# Antibody Fv designs against a Bacillaceae HeH/LEM domain-containing protein

The target was a HeH/LEM domain-containing protein from Bacillaceae.

Target sequence: MRYTVLNTFNDLEHNVLYKTGDSYPAEGKETSEERVSVLQSKDNKYNRVFIGEEVNNEPDGEDGDLSKLTATELKKIKNEDLQAYLNSKNIEYKSDNNKDELINLVLGK

Starting Fv, numbered sequentially along each chain: VH: EVQLVESGGGLVQPGGSLRLSCAASGFFIIRRRISWVRQAPGKGLEWVASIIVFGDLIDYADSVKGRFTISADTSKNTAYLQMNSLRAEDTAVYYCARGKRGPKAFDLWGQGTLVTVSS VL: DIQMTQSPSSLSASVGDRVTITCRASQDIYDLLAWYQQKPGKAPKLLIYSADTLESGVPSRFSGSGSGTDFTLTISSLQPEDFATYYCQQYSNIPWTFGQGTKVEIK

The two are predicted to dock like this:
């Protein structure tokens, strides 16, 4: 899984300077769930989160159409945000729809 | 068309509260960083708060931490700034702004809403 | 916090002039710098990001350069519509900070 750098930091484990907007980890580097958890936490002397989940890197002008994402990408989105998208498109869903059902509605299946 | 529209500004006494809204059209805020940036009369720009809706990541400037709350309602495609315990130094035009993908600079701004905090 | 200092605070120039505005960061921000234009009564508009990358729709007479701590915005041939205040902004680390602005007046 790749992440987006949210604040610039020098990673001593990789010996890489990660700048805001870069992908983490850098090409050819490996990471762990433990390291990712540390970098996603504000529990540090800077009170900063350094990486987030990689949001779709589509060009400007394509951000609003979740129906262009894959089912795997949509699984990373909270159910309430899928429901918000469906509401904005006037697509009905049931309050007890699970994630796969909501994803199918977004994709038009 | 792609735009941000702020509302909710007005005149309020010190210690009062206001809630600002930032309505987005032409894109979904779920996928973008939304920020509030303010400008006191005749002064420069000051970042106030940001939210990355996907991932629920929120940051505040020290000057507003504990008094202001940024939030979003994705079903209304709208971000909010709840401002409590207002002070005279909070008087400013408040802009909402969208970050470029890859959390870079602000590529879209609303026209702003004026907040005046005065006795 | 990263402080951003612009120079000059204001300038006057004629249509057709080459105008240069500088921005200095209090610490290394690499290429993580943006330039904005703001006309009176209007919101800021993004001109340049990543220090030297022109935002889509911005006239090619605008250019940016620099890295590290010293950055420059250049307008190669000033036009009447370029009367505005210009701000630099770093986005390396929170808090996001802006320069104090440079007011460009046209004679």
């Amino acid at each position: 899984m790749r992440y987006t750098v949210l604040n610039t930091f020098n990673d001593l484990e990789h010996n890489v300077l990660y700048k805001t907007g870069d992908s983490y980890p850098a090409e050819g580097k490996e990471t762990s769930e433990e390291r990712v958890s540390v970098l996603q936490s504000k529990d540090n002397k800077y009170n900063r989160v350094f990486i987030g989940e990689e949001v779709n890197n589509e060009p400007d002008g394509e951000d609003g159409d979740l129906s262009k994402l894959t089912a795997t990408e949509l699984k990373k989105i909270k159910n309430e945000d899928l429901q918000a998208y469906l509401n904005s498109k006037n697509i009905e869903y049931k309050s007890d729809n699970n994630k796969d059902e909501l994803i199918n509605l977004v994709l038009g299946k | 068309e792609v735009q941000l529209v702020e509302s909710g500004g007005g005149l309020v006494q010190p210690g009062g509260s206001l809630r600002l809204s930032c309505a987005a059209s032409g894109f979904f805020i779920i996928r973008r960083r939304i920020s509030w940036v303010r400008q006191a009369p005749g002064k420069g720009l000051e970042w106030v708060a940001s939210i990355i809706v996907f991932g629920d990541l929120i940051d505040y400037a020290d000057s507003v931490k504990g008094r202001f709350t940024i939030s979003a309602d994705t079903s209304k495609n709208t971000a909010y700034l709840q401002m409590n315990s207002l002070r005279a130094e909070d008087t400013a035009v408040y802009y909402c702004a969208r970050g470029k993908r890859g959390p870079k600079a602000f590529d879209l701004w609303g026209q702003g809403t004026l907040v005046t905090v005065s006795s | 916090d990263i402080q951003m200092t612009q120079s000059p605070s204001s300038l006057s120039a004629s249509v057709g002039d080459r105008v240069t505005i500088t921005c200095r960061a209090s610490q290394d921000i690499y290429d993580l710098l943006a330039w904005y234009q703001q006309k009176p009564g209007k919101a800021p508009k993004l001109l340049i990001y990543s220090a030297d990358t022109l935002e889509s729709g911005v006239p090619s007479r605008f250019s940016g350069s620099g890295s590290g701590t010293d950055f420059t915005l250049t307008i190669s041939s000033l036009q009447p519509e370029d009367f505005a205040t210009y701000y630099c902004q770093q986005y390396s680390n929170i808090p996001w900070t802006f320069g104090q602005g440079t007011k460009v007046e046209i004679k």

Every structure and binding outcome described here was predicted by computation, not measured.

## Heavy-chain R98P and R101Y

Heavy-chain R98P with R101Y yielded a binder predicted to grip the target about as firmly as the starting design. In CDR-H3, Arg101 had formed a salt bridge with target Asp63 and hydrogen bonds to the Asn56 and Glu58 backbone. Tyr101 instead bonded to the Glu53 backbone and lay against Val55, perhaps an even trade. Position 98 made no lasting contact either way. Neither swap was kept.

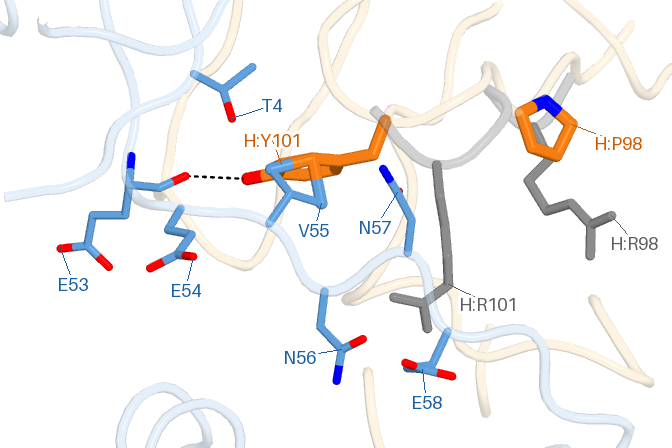
Heavy-chain R101Y and R98P near target Glu53, Val55, Asn56 and Glu58, with old side chains gray, new ones orange and target residues blue. Only one of the repeated predictions is pictured each time, with dashes for its possible hydrogen bonds; the discussion ignores those that don't recur across predictions.

## Heavy-chain D56Q and L57F

With heavy-chain D56Q and L57F, predicted binding improved. In CDR-H2, Leu57 had rested only on target Val49, whereas Phe57 also reached Leu6, Gly52 and Glu53. The broad ring plausibly buried more of this partly hydrophobic patch, although its effect was not separated from that of position 56, which held no stable contact before or after. This mutant became the best design so far.

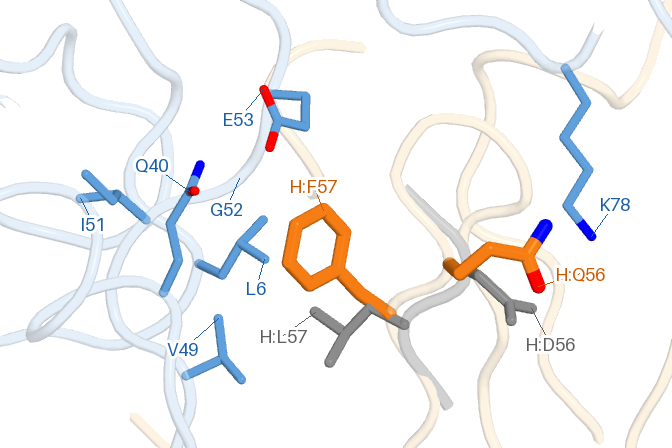
Heavy-chain L57F and D56Q near target Leu6, Val49, Gly52 and Glu53.

## Heavy-chain G55L and light-chain I94L

Heavy-chain G55L and light-chain I94L gave a predicted affinity far below that of the best design so far, with no reliable binding pose. Gly55 had only grazed target Glu53, while Ile94 in CDR-L3 had packed against Arg48 and hydrogen-bonded through its backbone to Asn7 and Arg48. Losing glycine's flexibility or isoleucine's branching could have distorted either loop.

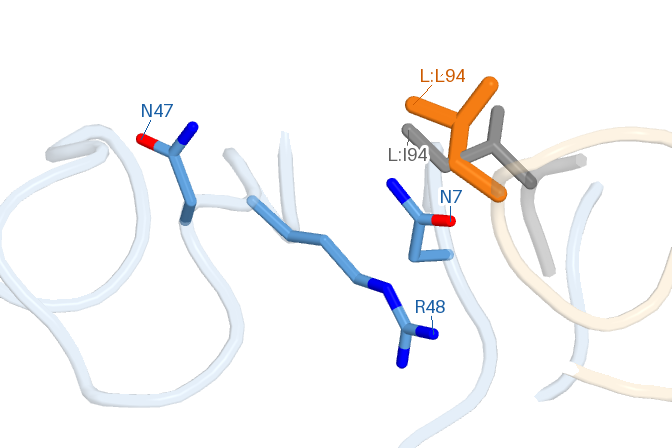
Light-chain I94L near target Asn7, Asn47 and Arg48.

## Heavy-chain Q56D and G102R

The heavy-chain Q56D and G102R mutant was expected to bind about as well as the best design so far. Gly102 in CDR-H3 had brushed target Thr4, Thr20 and Gly21; Arg102 packed against Gly21 and hydrogen-bonded to Ser23. The restored Asp56 stayed out of steady contact. The added contacts brought no clear gain, and neither swap was kept.

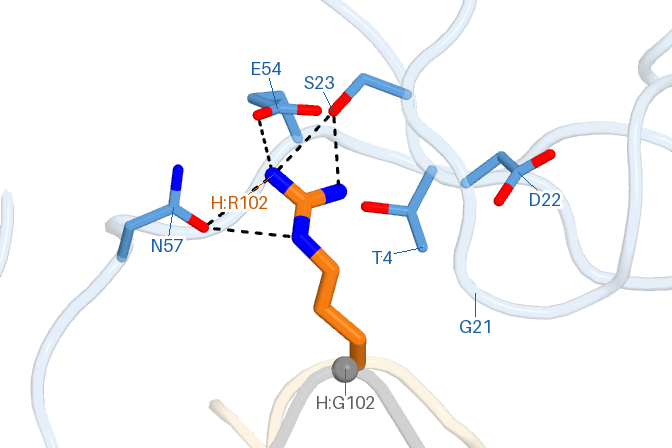
Heavy-chain G102R near target Thr4, Gly21 and Ser23.

## Heavy-chain I52Y and light-chain S92F

Heavy-chain I52Y with light-chain S92F was predicted to reduce affinity. Tyr52 met target Leu6 as isoleucine had. Phe92 preserved the backbone hydrogen bonds to Thr8 and Thr20 but replaced the serine hydroxyl's bond to Thr8 with packing, a possible cost. Heavy-chain Lys100 also lost its salt bridge to target Asp60.

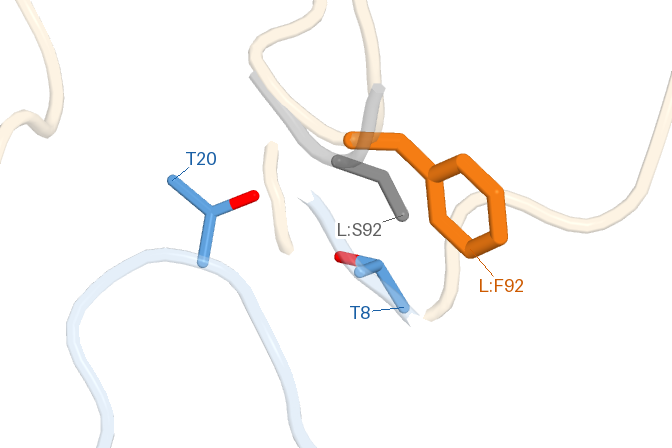
Light-chain S92F near target Thr8 and Thr20.

## Heavy-chain R32V and light-chain N93S

Heavy-chain R32V and light-chain N93S produced a binder modelled as looser than the best design so far. Arg32 in CDR-H1 had formed a salt bridge with target Asp63, which valine could not replace. Asn93 had bonded to the Thr8 backbone and leaned on Arg48, but the shorter serine only skimmed them. Either loss could have mattered.

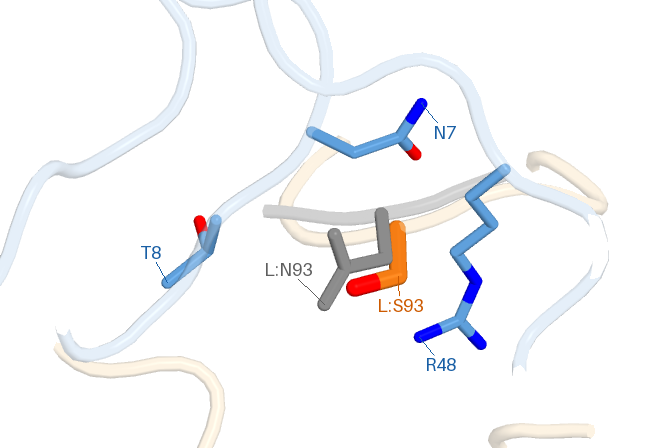
Light-chain N93S near target Asn7, Thr8 and Arg48.

## Light-chain Y30L and D31Q

Light-chain Y30L with D31Q yielded a binder predicted to grip far less firmly, and no credible complex emerged. In CDR-L1, Tyr30 had covered target Thr8, Leu17 and Lys19, while Asp31 paired with the charge of Lys19. Removing both ring and acid probably undermined the hold on that lysine.

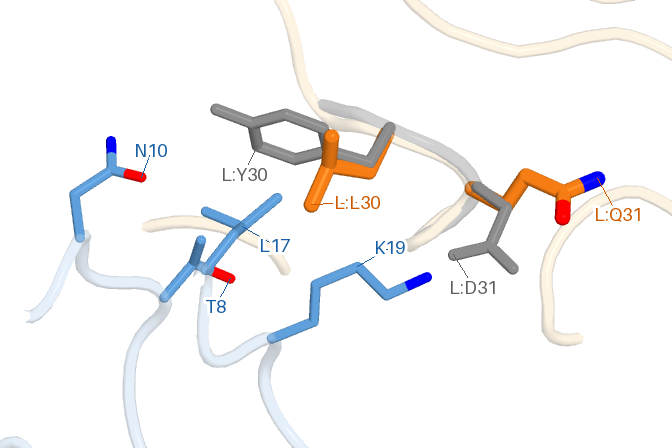
Light-chain Y30L and D31Q laid onto the earlier design's pose, near target Thr8, Leu17 and Lys19.

## Heavy-chain R31S and light-chain I94R

With heavy-chain R31S and light-chain I94R, predicted binding suffered badly, leaving no dependable pose. Arg31 had stretched across target Asn56 and Leu69, a reach that serine lacks. Arg94 would have brought positive charge beside target Arg48, where isoleucine had offered a nonpolar surface.

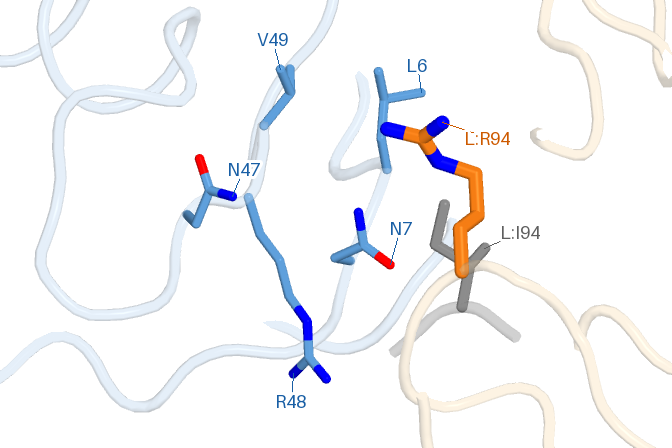
Light-chain I94R near target Asn7, Asn47 and Arg48.

## Heavy-chain R32Q and P103D

Heavy-chain R32Q and P103D compromised the predicted affinity. Neutral Gln32 gave up the salt bridge to target Asp63. Pro103 had sat against Thr4 and Leu6, whereas Asp103 ended up near Asp60, where like charges would repel. Both swaps seemed poorly suited to this acidic target loop.

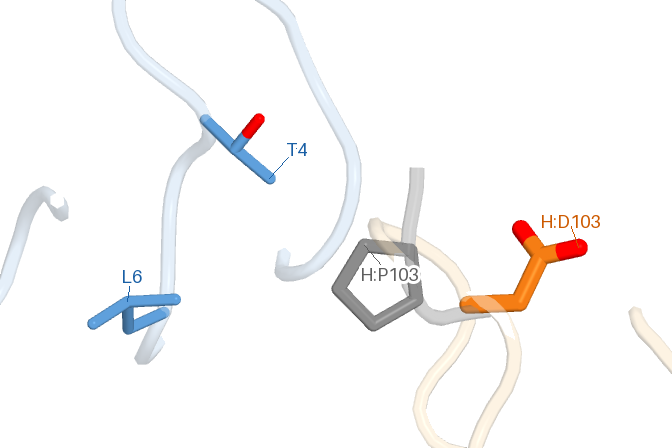
Heavy-chain P103D near target Thr4 and Leu6.

## Heavy-chain F57V and G102R

The heavy-chain F57V and G102R mutant was expected to bind roughly as tightly as the best design so far. Val57 retained target Leu6 and Val49 but lost Gly52 and Glu53. Unlike glycine, Arg102 formed a salt bridge with Glu54 and hydrogen bonds to Thr4, Ser23, Asn57 and the Val55 backbone. These gains may have offset the lost packing. Neither swap was kept.

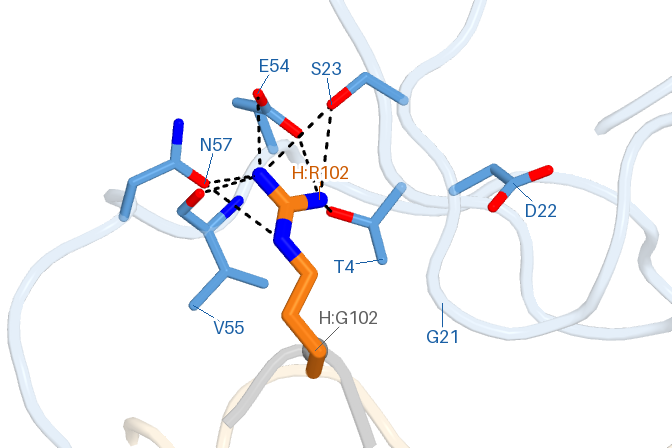
Heavy-chain G102R near target Thr4, Ser23, Glu54, Val55 and Asn57.

## Heavy-chain R31D and light-chain L32E

Heavy-chain R31D with light-chain L32E was predicted to reduce affinity sharply, and the mutant could not be placed with confidence. Asp31 would have replaced arginine's packing on target Asn56 and Leu69 with a negative charge near an acidic loop. Leu32 had packed against target Lys19, and glutamate, despite its complementary charge, may have been a poor substitute for that nonpolar contact.

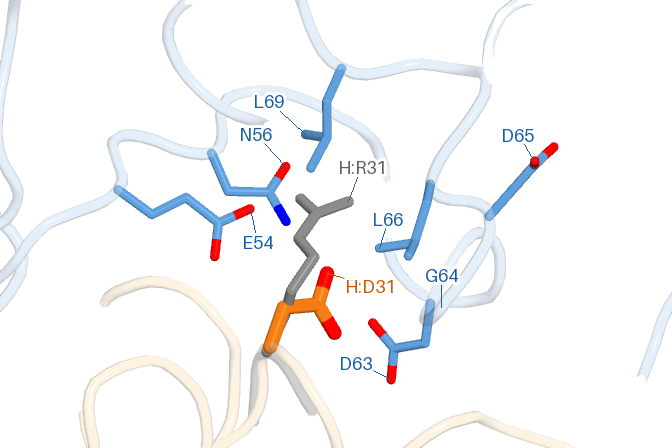
Heavy-chain R31D laid onto the earlier design's pose, near target Asn56, Asp63 and Leu69.

## Heavy-chain R101Y and light-chain N93Y

Heavy-chain R101Y and light-chain N93Y gave a binder modelled as looser than the best design so far. Tyr101 exchanged the salt bridge with target Asp63 for packing on Pro59 and Asp60. Tyr93 touched Thr8 and Arg48 but lacked asparagine's hydrogen bond. Because R101Y had been tolerated earlier, suspicion fell on Tyr93, although the backgrounds differed.

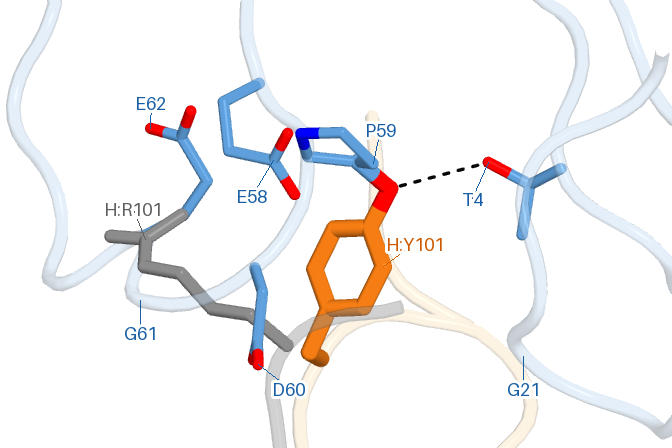
Heavy-chain R101Y near target Glu58, Pro59 and Asp60.

## Heavy-chain F28Y and F57K

Heavy-chain F28Y with F57K yielded a binder predicted to grip much less firmly, without a trustworthy pose. Phe28 had rested on target Gly64, and tyrosine added a hydroxyl there. Lys57 would have brought a charge to the Leu6 and Val49 patch, which had accepted leucine, phenylalanine and valine. That seemed the likelier cause.

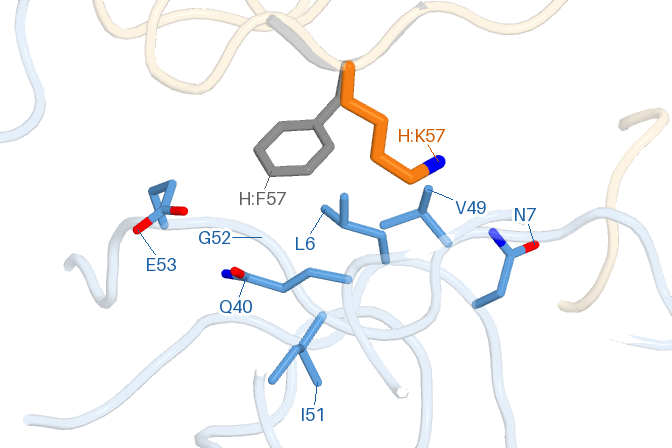
Heavy-chain F57K laid onto the earlier design's pose, near target Leu6, Val49, Gly52 and Glu53.

## Heavy-chain D59F and light-chain D31L

With heavy-chain D59F and light-chain D31L, predicted binding fell steeply, and no convincing pose remained. Asp59 had formed a salt bridge with target Lys42, and Asp31 with Lys19. Hydrophobic replacements could supply neither, suggesting that at least one of these pairings was important.

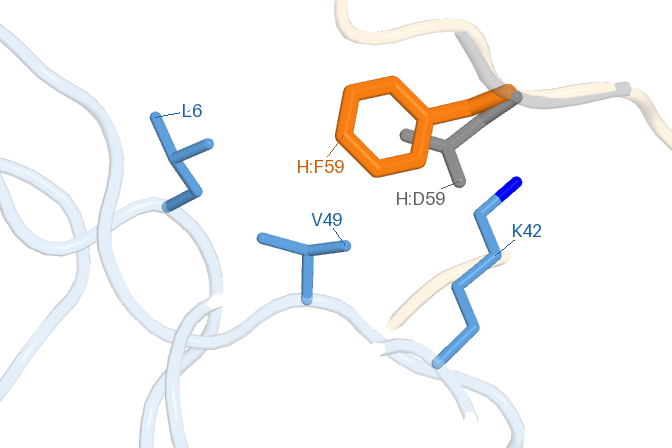
Heavy-chain D59F laid onto the earlier design's pose, near target Leu6, Lys42 and Val49.

## Heavy-chain R32K and light-chain I94E

Heavy-chain R32K and light-chain I94E lowered the predicted affinity. Lys32 still touched target Asp63 but lost the salt bridge, hinting that charge alone could not replace arginine's reach and geometry. Glu94 kept the backbone bonds to Asn7 and Arg48, but its packing shifted from Arg48 to Asn7, and no salt bridge formed.

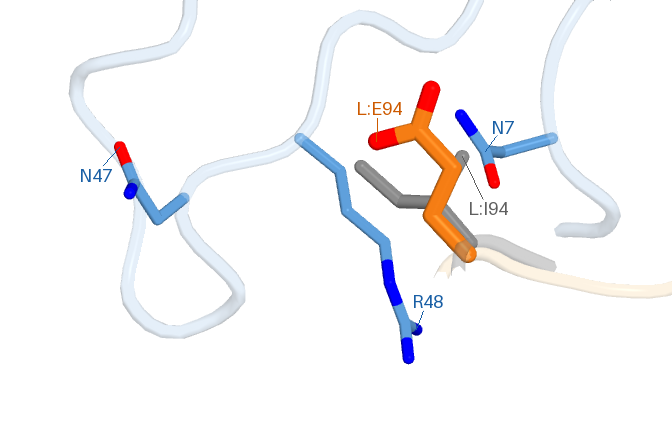
Light-chain I94E near target Asn7, Asn47 and Arg48.

## Heavy-chain G102R and light-chain Y91F

The mutant with heavy-chain G102R and light-chain Y91F was expected to bind more tightly than the best design so far, and both swaps were kept. Where glycine had hardly made contact, Arg102 packed against target Gly21 and hydrogen-bonded to its backbone, Ser23 and Asn57. Phe91 retained tyrosine's backbone bond to Thr20. Light-chain Leu32 gained contact with Thr20, while heavy-chain Pro103 left Leu6. G102R had brought no net gain with other partners, so it could not be credited alone, and the contacts did not explain what Y91F added.

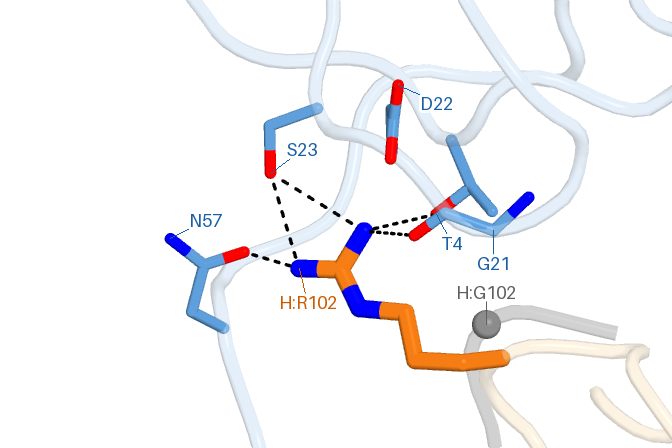
Heavy-chain G102R near target Gly21, Ser23 and Asn57.

## The resulting design

The best design overall carried heavy-chain D56Q, L57F and G102R with light-chain Y91F. It was predicted to bind far better than the starting design, though its modelled interface was only moderately certain.

Final sequence: VH: EVQLVESGGGLVQPGGSLRLSCAASGFFIIRRRISWVRQAPGKGLEWVASIIVFGQFIDYADSVKGRFTISADTSKNTAYLQMNSLRAEDTAVYYCARGKRRPKAFDLWGQGTLVTVSS VL: DIQMTQSPSSLSASVGDRVTITCRASQDIYDLLAWYQQKPGKAPKLLIYSADTLESGVPSRFSGSGSGTDFTLTISSLQPEDFATYYCQQFSNIPWTFGQGTKVEIK

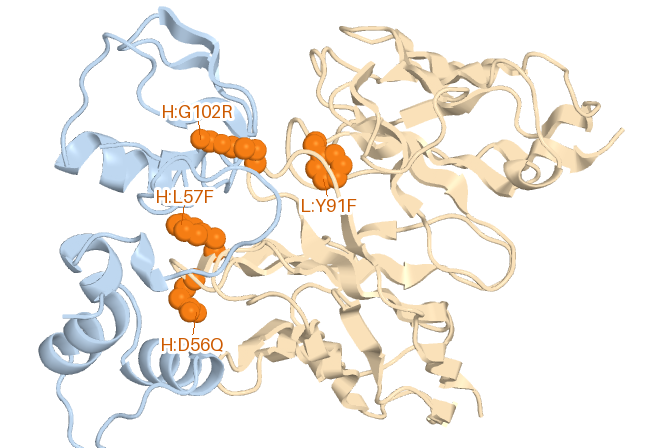
The whole final complex, with the target pale blue, the binder pale orange and side chains that differ from the start as orange spheres.

## What this target wants from a binder

Because swaps came in pairs, these preferences remained inferences. The predictions favored a hydrophobic side chain, preferably phenylalanine, at heavy-chain 57 over target Leu6 and Val49. They favored heavy-chain Arg32 facing Asp63, Arg31 against Leu69, and Arg102 beside Gly21 and Ser23, the last together with light-chain Phe91. Heavy-chain Arg101 also paired with Asp63 but appeared more replaceable.

Target Lys42 and Lys19 were best met by heavy-chain Asp59 and light-chain Asp31, with light-chain Tyr30 and Leu32 packing around Lys19. Light-chain Ser92, Asn93 and Ile94 supplied hydrogen bonds and close packing along target Asn7, Thr8 and Arg48.

The predictions argued against adding acids near target Asp60 and Asp63, placing charge on the Leu6 patch, or removing the aspartates facing the lysines. Replacing heavy-chain Gly55 or light-chain Ile94 also looked risky, as did bulky rings at light-chain 92 and 93.